Designing a minibinder against an Acidovorax immunity protein

The target is a Rap1a/Tai family immunity protein from an unclassified Acidovorax, or possibly one domain of it. Its site is a largely helical surface with aromatic, aliphatic and polar side chains, bordered by loops.

Target sequence: MCLFLGLSAATASAADGNQLLDACQQAVKYFDGDKSDVDSFKALYCLGLVEGTRNTMVLLDQQDPAACVPASVANTQAVRIVVKYLRANPERLHLDASASILLSLMAAYPCPPRNAVK

The 94-residue starting binder: DDEDDIFDAARRYIADFLDRNFPNASDAVKAKIRRLLIRDLENFWDNFLSQDPDLPGGNNNDFFDDDELIEMALMAYAYAALRLLLRLRRNQRR

Structure prediction before any mutation:
């Protein structure tokens, strides 16, 4: 019953780009080998958000995804791209976490212009 | 045992989210979306959280010793997916 407290994911899931950046910096720190000083909760939260956005973007709109991320791009690389984008674009940190991930991936992996004519 | 399934919280969250936010969608459409998202969550678990040696710790097992943290990652995944679904609904209300 108290395990619904982990479902506070709902609060974490209401995150914007600020919370996303904070969490994903922990994931990057872990990828860089600094395991002992990493907030595992934030690192795993970041990984879930990034992978969920990446995969669902394609699942829900296979012909016109917002970004065209090559299958060979590892999730760790995608997380680094998200961090780079958020750090470079502080004026967008108020946006929804999933939207921020989309914008990051769109900037790094733009698709050929197919959506404009539909 | 239902409560031992690390995906149970995510399944309940997805179902509740779809009912709250897409009340006019048919049960068949909601069931299809749930099935696709659960399949993606299972792939995320299989290919990323449980087996990928490049992920936290170079050895996935260090992160995956805590079922509550894994559940949190799955819930974050499900939330991100559902937020994109809401975005598509807005685009299709025309």
């Amino acid at each position: 019953m108290c395990l619904f407290l982990g479902l506070s994911a709902a609060t974490a899931s209401a995150a914007d780009g600020n919370q996303l950046l904070d969490a994903c910096q922990q994931a990057v720190k872990y990828f860089d080998g600094d395991k002992s000083d990493v907030d595992s909760f934030k690192a795993l939260y970041c990984l879930g958000l990034v992978e969920g956005t990446r995969n669902t973007m394609v699942l829900l709109d296979q012909q016109d995804p917002a970004a065209c991320v090559p299958a060979s791009v590892a999730n760790t690389q995608a997380v680094r791209i998200v961090v780079k984008y958020l750090r470079a674009n502080p004026e967008r940190l108020h946006l929804d976490a999933s939207a921020s991930i989309l914008l990051s991936l769109m900037a790094a992996y733009p698709c050929p212009p197919r959506n404009a004519v539909k | 045992d239902d409560e031992d399934d690390i995906f149970d919280a995510a399944r309940r969250y997805i179902a509740d989210f779809l009912d709250r936010n897409f009340p006019n969608a048919s049960d068949a459409v909601k069931a299809k979306i749930r099935r696709l998202l659960i399949r993606d969550l299972e792939n995320f678990w299989d290919n990323f959280l449980s087996q990928d040696p490049d992920l936290p710790g170079g050895n996935n097992n260090d992160f995956f010793d805590d079922d509550e943290l894994i559940e949190m990652a799955l819930m974050a995944y499900a939330y991100a997916a559902l937020r994109l679904l809401l975005r598509l609904r807005r685009n299709q209300r025309r």

All structures and binding effects here come from computation rather than measurement. Every swap is made in the binder, on the best design so far.

1. Problem: The starting design has no reliable placement on the target, so its contacts are unknown. What happens with Phe44 to Leu in helix 2 and Ile70 to Leu in helix 4? Solution: The predicted effect is negative, and the starting design stays. The variant has no dependable placement either, so contacts cannot explain the result.

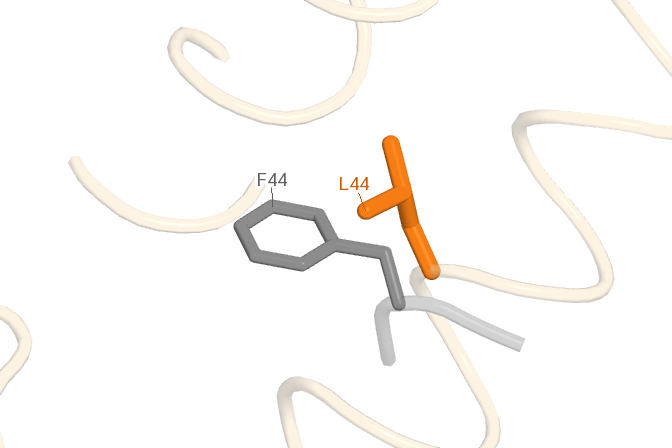
Phe44 to Leu, with the old binder laid onto the new pose and no target residue near enough to draw; close-ups show old side chains gray, new ones orange and target residues blue. Here and below, any dashes link polar atoms that lie close in one sampled model; the text goes by what most predictions agree on, which may be fewer bonds.

2. Problem: Still without known contacts, what follows from Tyr79 to Glu and Arg87 to Ile, both in helix 4? Solution: The predicted effect is strongly positive, and both swaps carry forward. The binder now settles into place, with Ile87 against target Asp96, Ser98 and Ala99, and Glu79 grazing target Ala15 and Tyr45. A compact hydrophobic side chain may seat better there than a long charged one, though neither swap is tested alone.

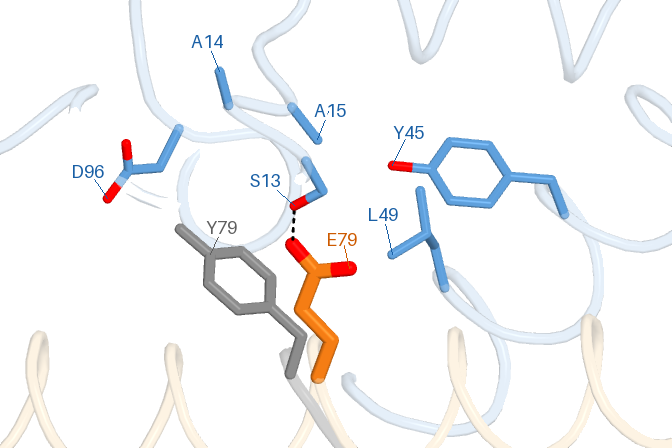
Tyr79 to Glu, with target Ala15, Tyr45, Leu49 and Asp96.

3. Problem: In helix 4, Glu68 and Met72 rest on target Phe41, while Arg83 forms a salt bridge with target Asp96. How do Glu68 to Gln, Met72 to Ala and Arg83 to Gly fare? Solution: They have a large negative predicted effect and are dropped. The binder no longer has a reliable placement. Removing a charge pair while trimming the cover over target Phe41 may be too much for this interface.

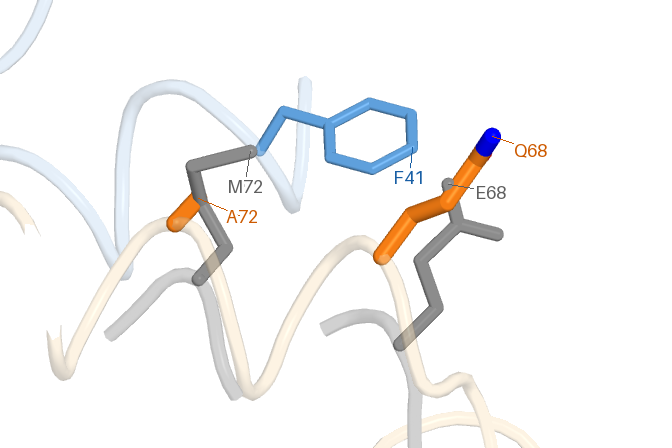
Met72 to Ala and Glu68 to Gln, beside target Phe41.

4. Problem: Leu69 in helix 4 lies against target Phe41 and Leu44, and Arg83 pairs with target Asp96. What comes of Leu69 to Lys with Arg83 to Gly? Solution: The predicted effect is negative, so neither is kept. Lys69 retains both contacts and hydrogen-bonds to target Ser40, but Gly83 only brushes target Ser98. The lost salt bridge could be the cost in this setting, although the lysine may contribute.

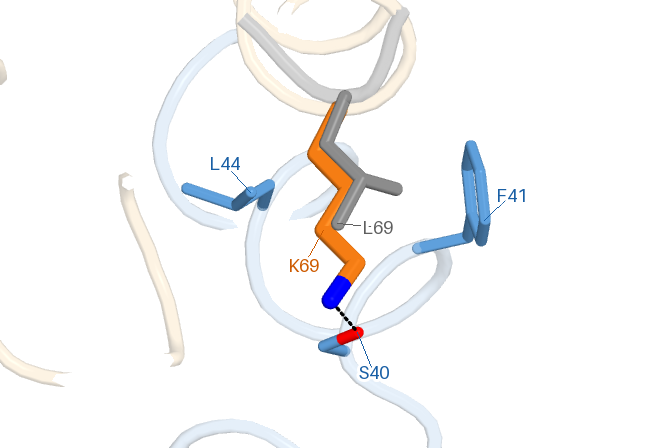
Leu69 to Lys, with target Ser40, Phe41 and Leu44.

5. Problem: Phe63 in helix 3 touches target Tyr30, Ser40, Ala43 and Leu44, and Met72 touches target Phe41. Ala80 in helix 4 meets target Leu49 and Gly52, its backbone hydrogen-bonding to target Ser98. What do Phe63 to Trp, Met72 to Ala and Ala80 to Gly bring? Solution: Their predicted effect is positive, and all three carry forward. Trp63 keeps the old contacts, reaches target Val38 and hydrogen-bonds to target Ser40. Ala72 still meets target Phe41, and the Gly80 backbone bonds to target Thr53. The larger ring and the smaller helix 4 residues may together allow a closer fit.

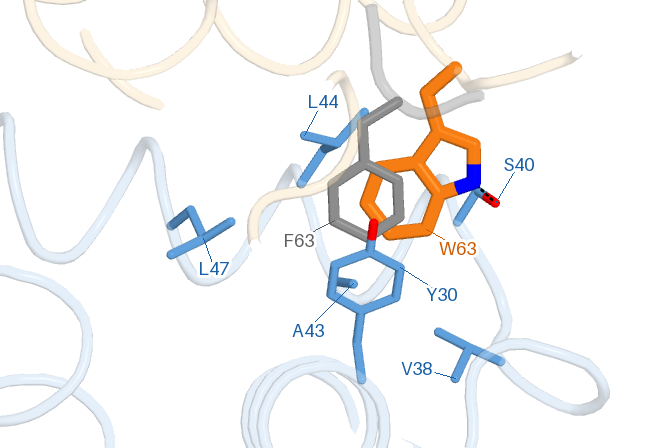
Phe63 to Trp, among target Tyr30, Val38, Ser40, Ala43 and Leu44.

6. Problem: Leu37 in helix 2 grazes target Thr56 and Leu59, loop residue Pro56 sits on target Tyr30, Leu44 and Leu47, and Trp63 fills the patch around target Ser40. What about Leu37 to Ile, Pro56 to Ala and Trp63 to Pro? Solution: The predicted effect is neutral, and the best design so far stands. Ala56 and Pro63 make no lasting contact, while Ile37 just reaches target Leu59. A new salt bridge from binder Asp54 to target Lys35 may offset the lost packing.

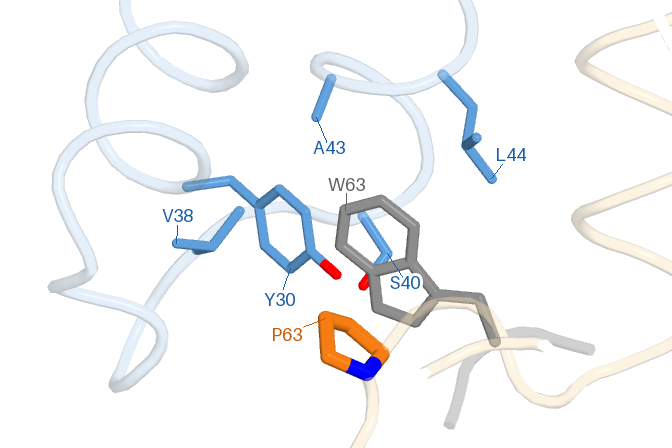
Trp63 to Pro, with target Tyr30, Val38, Ser40, Ala43 and Leu44.

7. Problem: Phe44 lies on target Gly48 and Glu51, loop residue Leu55 on target Phe31, and the Gly80 backbone bonds to target Thr53. What results from Phe44 to His, Leu55 to His and Gly80 to Pro? Solution: A strongly negative predicted effect rules the set out, and no dependable placement remains. Proline lacks a backbone NH and could kink helix 4, while the histidines make two hydrophobic contacts more polar. Any of these might be responsible.

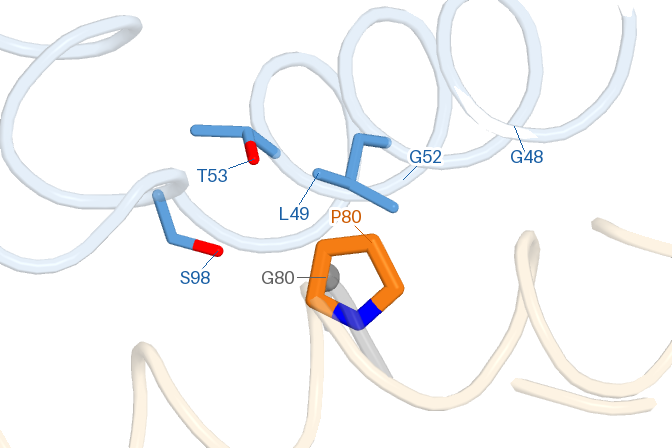
Gly80 to Pro, near target Gly48, Leu49, Gly52, Thr53 and Ser98.

8. Problem: Along helix 4, Ala76 touches target Tyr45 and Gly48, Arg83 pairs with target Asp96, and Leu84 nestles among target Thr53, Thr56, Met57 and Leu102. How do Ala76 to Gly, Arg83 to Gly and Leu84 to Met play out? Solution: The predicted effect is positive, and this becomes the best design so far. Gly76 makes a backbone-to-backbone hydrogen bond with target Leu49, Met84 keeps the same neighbors, and Gly83 skims target Ser98. Binder Glu68 and Glu71 now engage target Met1 and Phe4, respectively. Smaller side chains plausibly let the helix settle closer, outweighing the lost salt bridge and some lost packing.

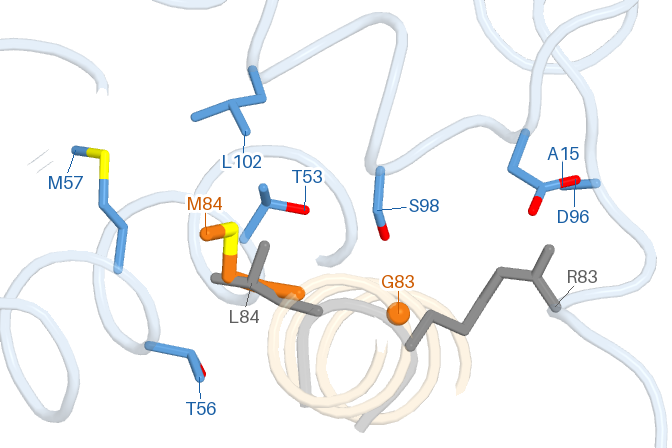
Leu84 to Met and Arg83 to Gly, with target Thr53, Thr56, Met57, Asp96, Ser98 and Leu102.

9. Problem: Ile6 in helix 1 brushes target Phe4, Phe44 covers target Gly48 and Glu51, and Glu68 touches target Met1. What is the effect of Ile6 to Leu, Phe44 to His and Glu68 to Gln? Solution: The predicted effect is sharply negative, and none is kept. Leu6 and His44 hold no steady contact, Gln68 only grazes target Phe41, and binder Glu71 lets go of target Phe4. Histidine may be a poor substitute for a nonpolar ring over the exposed surface at a target glycine.

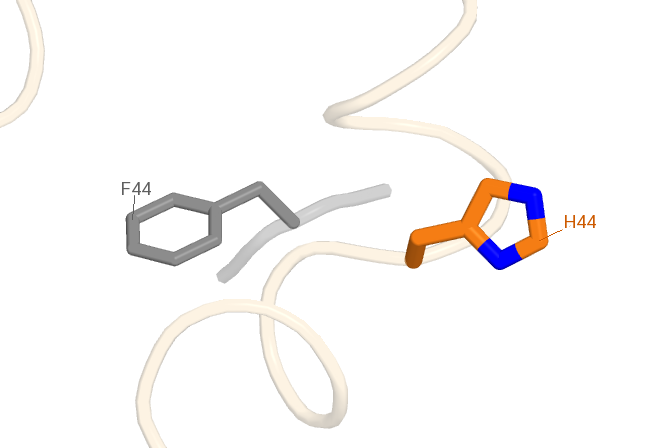
Phe44 to His, with the old binder laid onto the new pose and no target residue within drawing range.

10. Problem: Asp1, at the binder's tip, has no lasting contact, Glu68 touches target Met1, and Leu69 meets target Ser40, Phe41 and Leu44. Where do Asp1 to Ser, Glu68 to Gln and Leu69 to Lys lead? Solution: With a negligible predicted effect, they are not adopted. Ser1 stays free, and Gln68 leaves target Met1 to skim target Phe41. Lys69 still lies on target Leu44 and hydrogen-bonds to target Ser40, so its hydrocarbon stem may partly stand in for leucine.

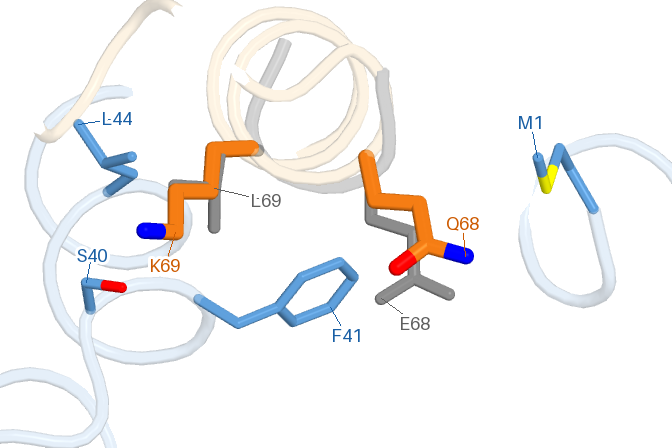
Leu69 to Lys and Glu68 to Gln, with target Met1, Ser40, Phe41 and Leu44.

11. Problem: Phe44 rests on target Gly48 and Glu51, and Leu85 in helix 4 lightly touches target Thr56 and Leu60. What do Phe44 to His and Leu85 to Ala do? Solution: The pair is discarded for a large negative predicted effect. Ala85 keeps the same light contacts. His44 hydrogen-bonds to target Glu51 but leaves target Gly48, and binder Glu68 and Glu71 release the target's N-terminus. The new bond apparently cannot replace the phenyl ring's packing.

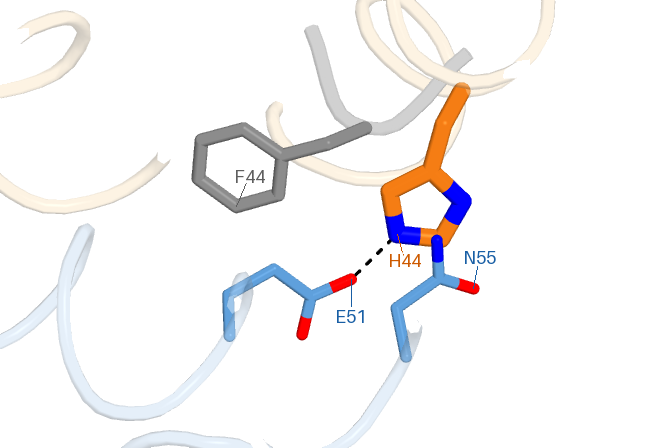
Phe44 to His, with the old binder laid onto the new pose, beside target Glu51 and Asn55.

12. Problem: Phe44 sits on target Gly48 and Glu51, Glu68 meets target Met1, and Asn91 in helix 4 has no steady partner. How does the design respond to Phe44 to His, Glu68 to Gln and Asn91 to Arg? Solution: Strongly negative is the predicted effect, and the swaps are dropped. His44 moves to hydrogen-bond with target Asn55, Gln68 lies on target Phe41, and Arg91 grazes target Asp61, Asp64 and Ala66. Every His44 variant so far fares much worse, which points to that swap without isolating it.

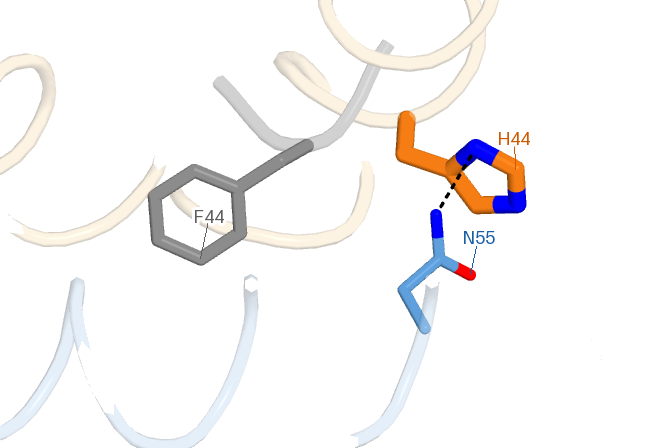
Phe44 to His, with the old binder laid onto the new pose, beside target Asn55.

13. Problem: Asp8 in helix 1 makes no lasting contact, while Glu68 touches target Met1. What follows from Asp8 to Ala and Glu68 to Gln? Solution: The predicted effect is negative, leaving the best design so far in place. Ala8 stays free and Gln68 just reaches target Phe41. Binder Glu71 loses target Phe4, and the Gly76 backbone bond gives way to one between binder Tyr77 and target Gly48. Helix 4 may sit less well, but Gln68 is tolerated in trial 10, so the cause is uncertain.

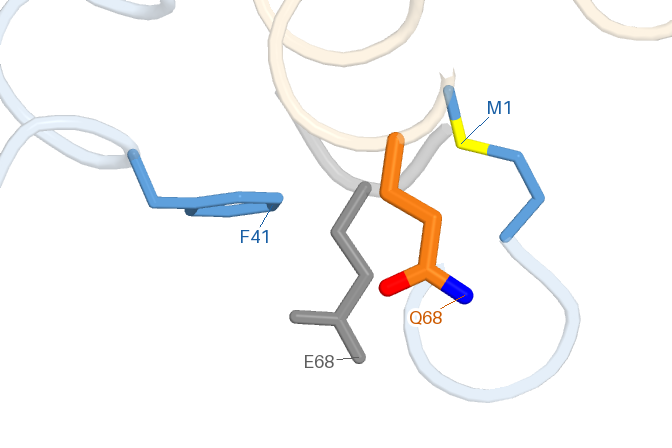
Glu68 to Gln, with target Met1 and Phe41.

14. Problem: Ala10 in helix 1 touches target Phe4, Pro56 lies on target Tyr30 and Phe31, and Trp63 on target Ser40 and Leu44. What happens with Ala10 to Trp, Pro56 to Ile and Trp63 to Thr? Solution: The predicted effect is heavily negative, and the set is rejected. The binder shifts, Trp10 and Thr63 have no stable partners, and Ile56 only brushes target Leu44. Since positions 56 and 63 change without net cost in trial 6, crowding by Trp10 is a suspect, though both the replacements and the parent design differ here.

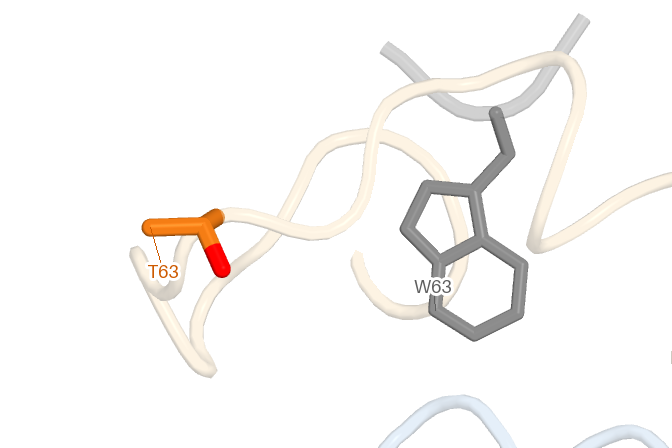
Trp63 to Thr, with the old binder laid onto the new pose and no target residue close enough to show.

15. Problem: Arg20 in helix 1 grazes target Ser8, Ala78 in helix 4 grazes target Phe4, and Glu79 touches and hydrogen-bonds to target Tyr45. What comes of Arg20 to Val, Ala78 to Leu and Glu79 to Lys? Solution: The predicted effect is essentially nil, so nothing carries forward. Val20 loses contact, and Lys79 lies on target Tyr45 without the bond. Leu78 presses against target Phe4 while binder Glu71 leaves it, so gains and losses may cancel.

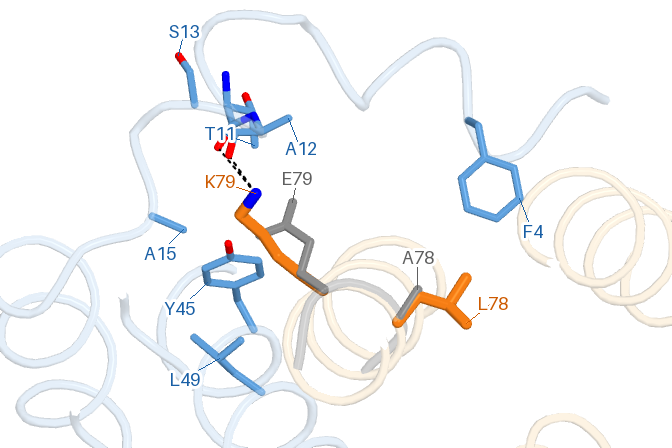
Glu79 to Lys and Ala78 to Leu, with target Phe4, Ala15, Tyr45 and Leu49.

16. Problem: Arg12 in helix 1 has no steady contact, Leu55 touches target Thr76, and Ala81 in helix 4 faces target Gly52. How do Arg12 to Tyr, Leu55 to Pro and Ala81 to Val fare? Solution: Their predicted effect is strongly negative, and they are dropped. Tyr12 and Pro55 hold no contact, Val81 still meets target Gly52, and binder Pro56 loses target Tyr30. Proline may reshape the loop, or branched valine may wedge the helices apart.

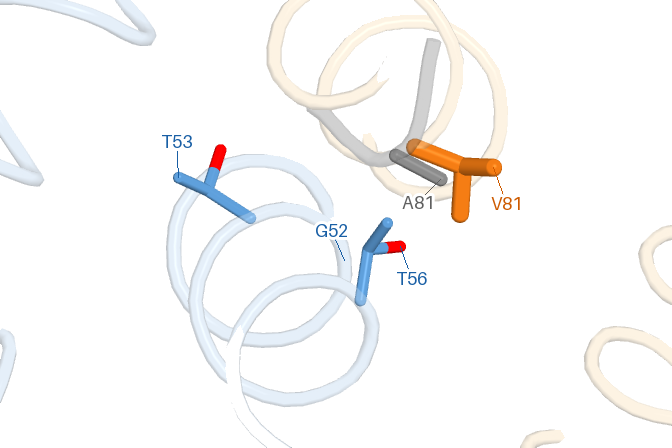
Ala81 to Val, with target Gly52, Thr53 and Thr56.

The overall best design comes from trial 8 and carries the swaps from trials 2, 5 and 8. It is predicted to be far better than the start, with a confidently modelled interface.

Final sequence: DDEDDIFDAARRYIADFLDRNFPNASDAVKAKIRRLLIRDLENFWDNFLSQDPDLPGGNNNDWFDDDELIEAALMGYAEGALGMLLILRRNQRR

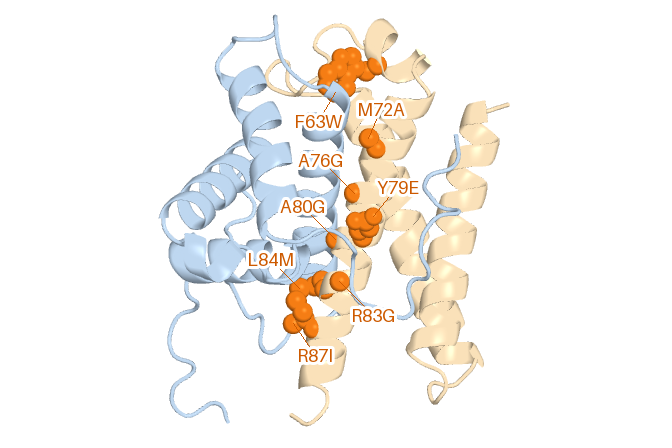
The whole final complex, with the target pale blue, the binder pale orange and side chains that differ from the start as orange spheres.

The predictions favor a binder that lays helix 4 closely along the target helix bearing Gly48 and Gly52. Small binder residues suit this face: Ala72, Gly76, Gly80 and Ala81, with the two glycines making backbone hydrogen bonds. Further along, hydrophobic Met84 and Ile87 cover the patch around target Leu102. Binder Phe44 and Tyr77 supply aromatic rings over target Gly48 and Glu51, and Leu55, Pro56, Trp63 and Leu69 cover the flank around target Tyr30, Leu44 and Thr76. Binder Glu71 hydrogen-bonds to the target's N-terminal backbone, while Ala10 and its neighbors enclose target Phe4.

Because the swaps come in groups, the cautions are inferences. The predictions argue most consistently against histidine at binder position 44, and more tentatively against replacing Leu55, putting proline at 80, or adding bulk at 10 or 81. Positions 56, 63, 69 and 79 appear more forgiving, and the Arg83 salt bridge seems dispensable once the helix fits closely.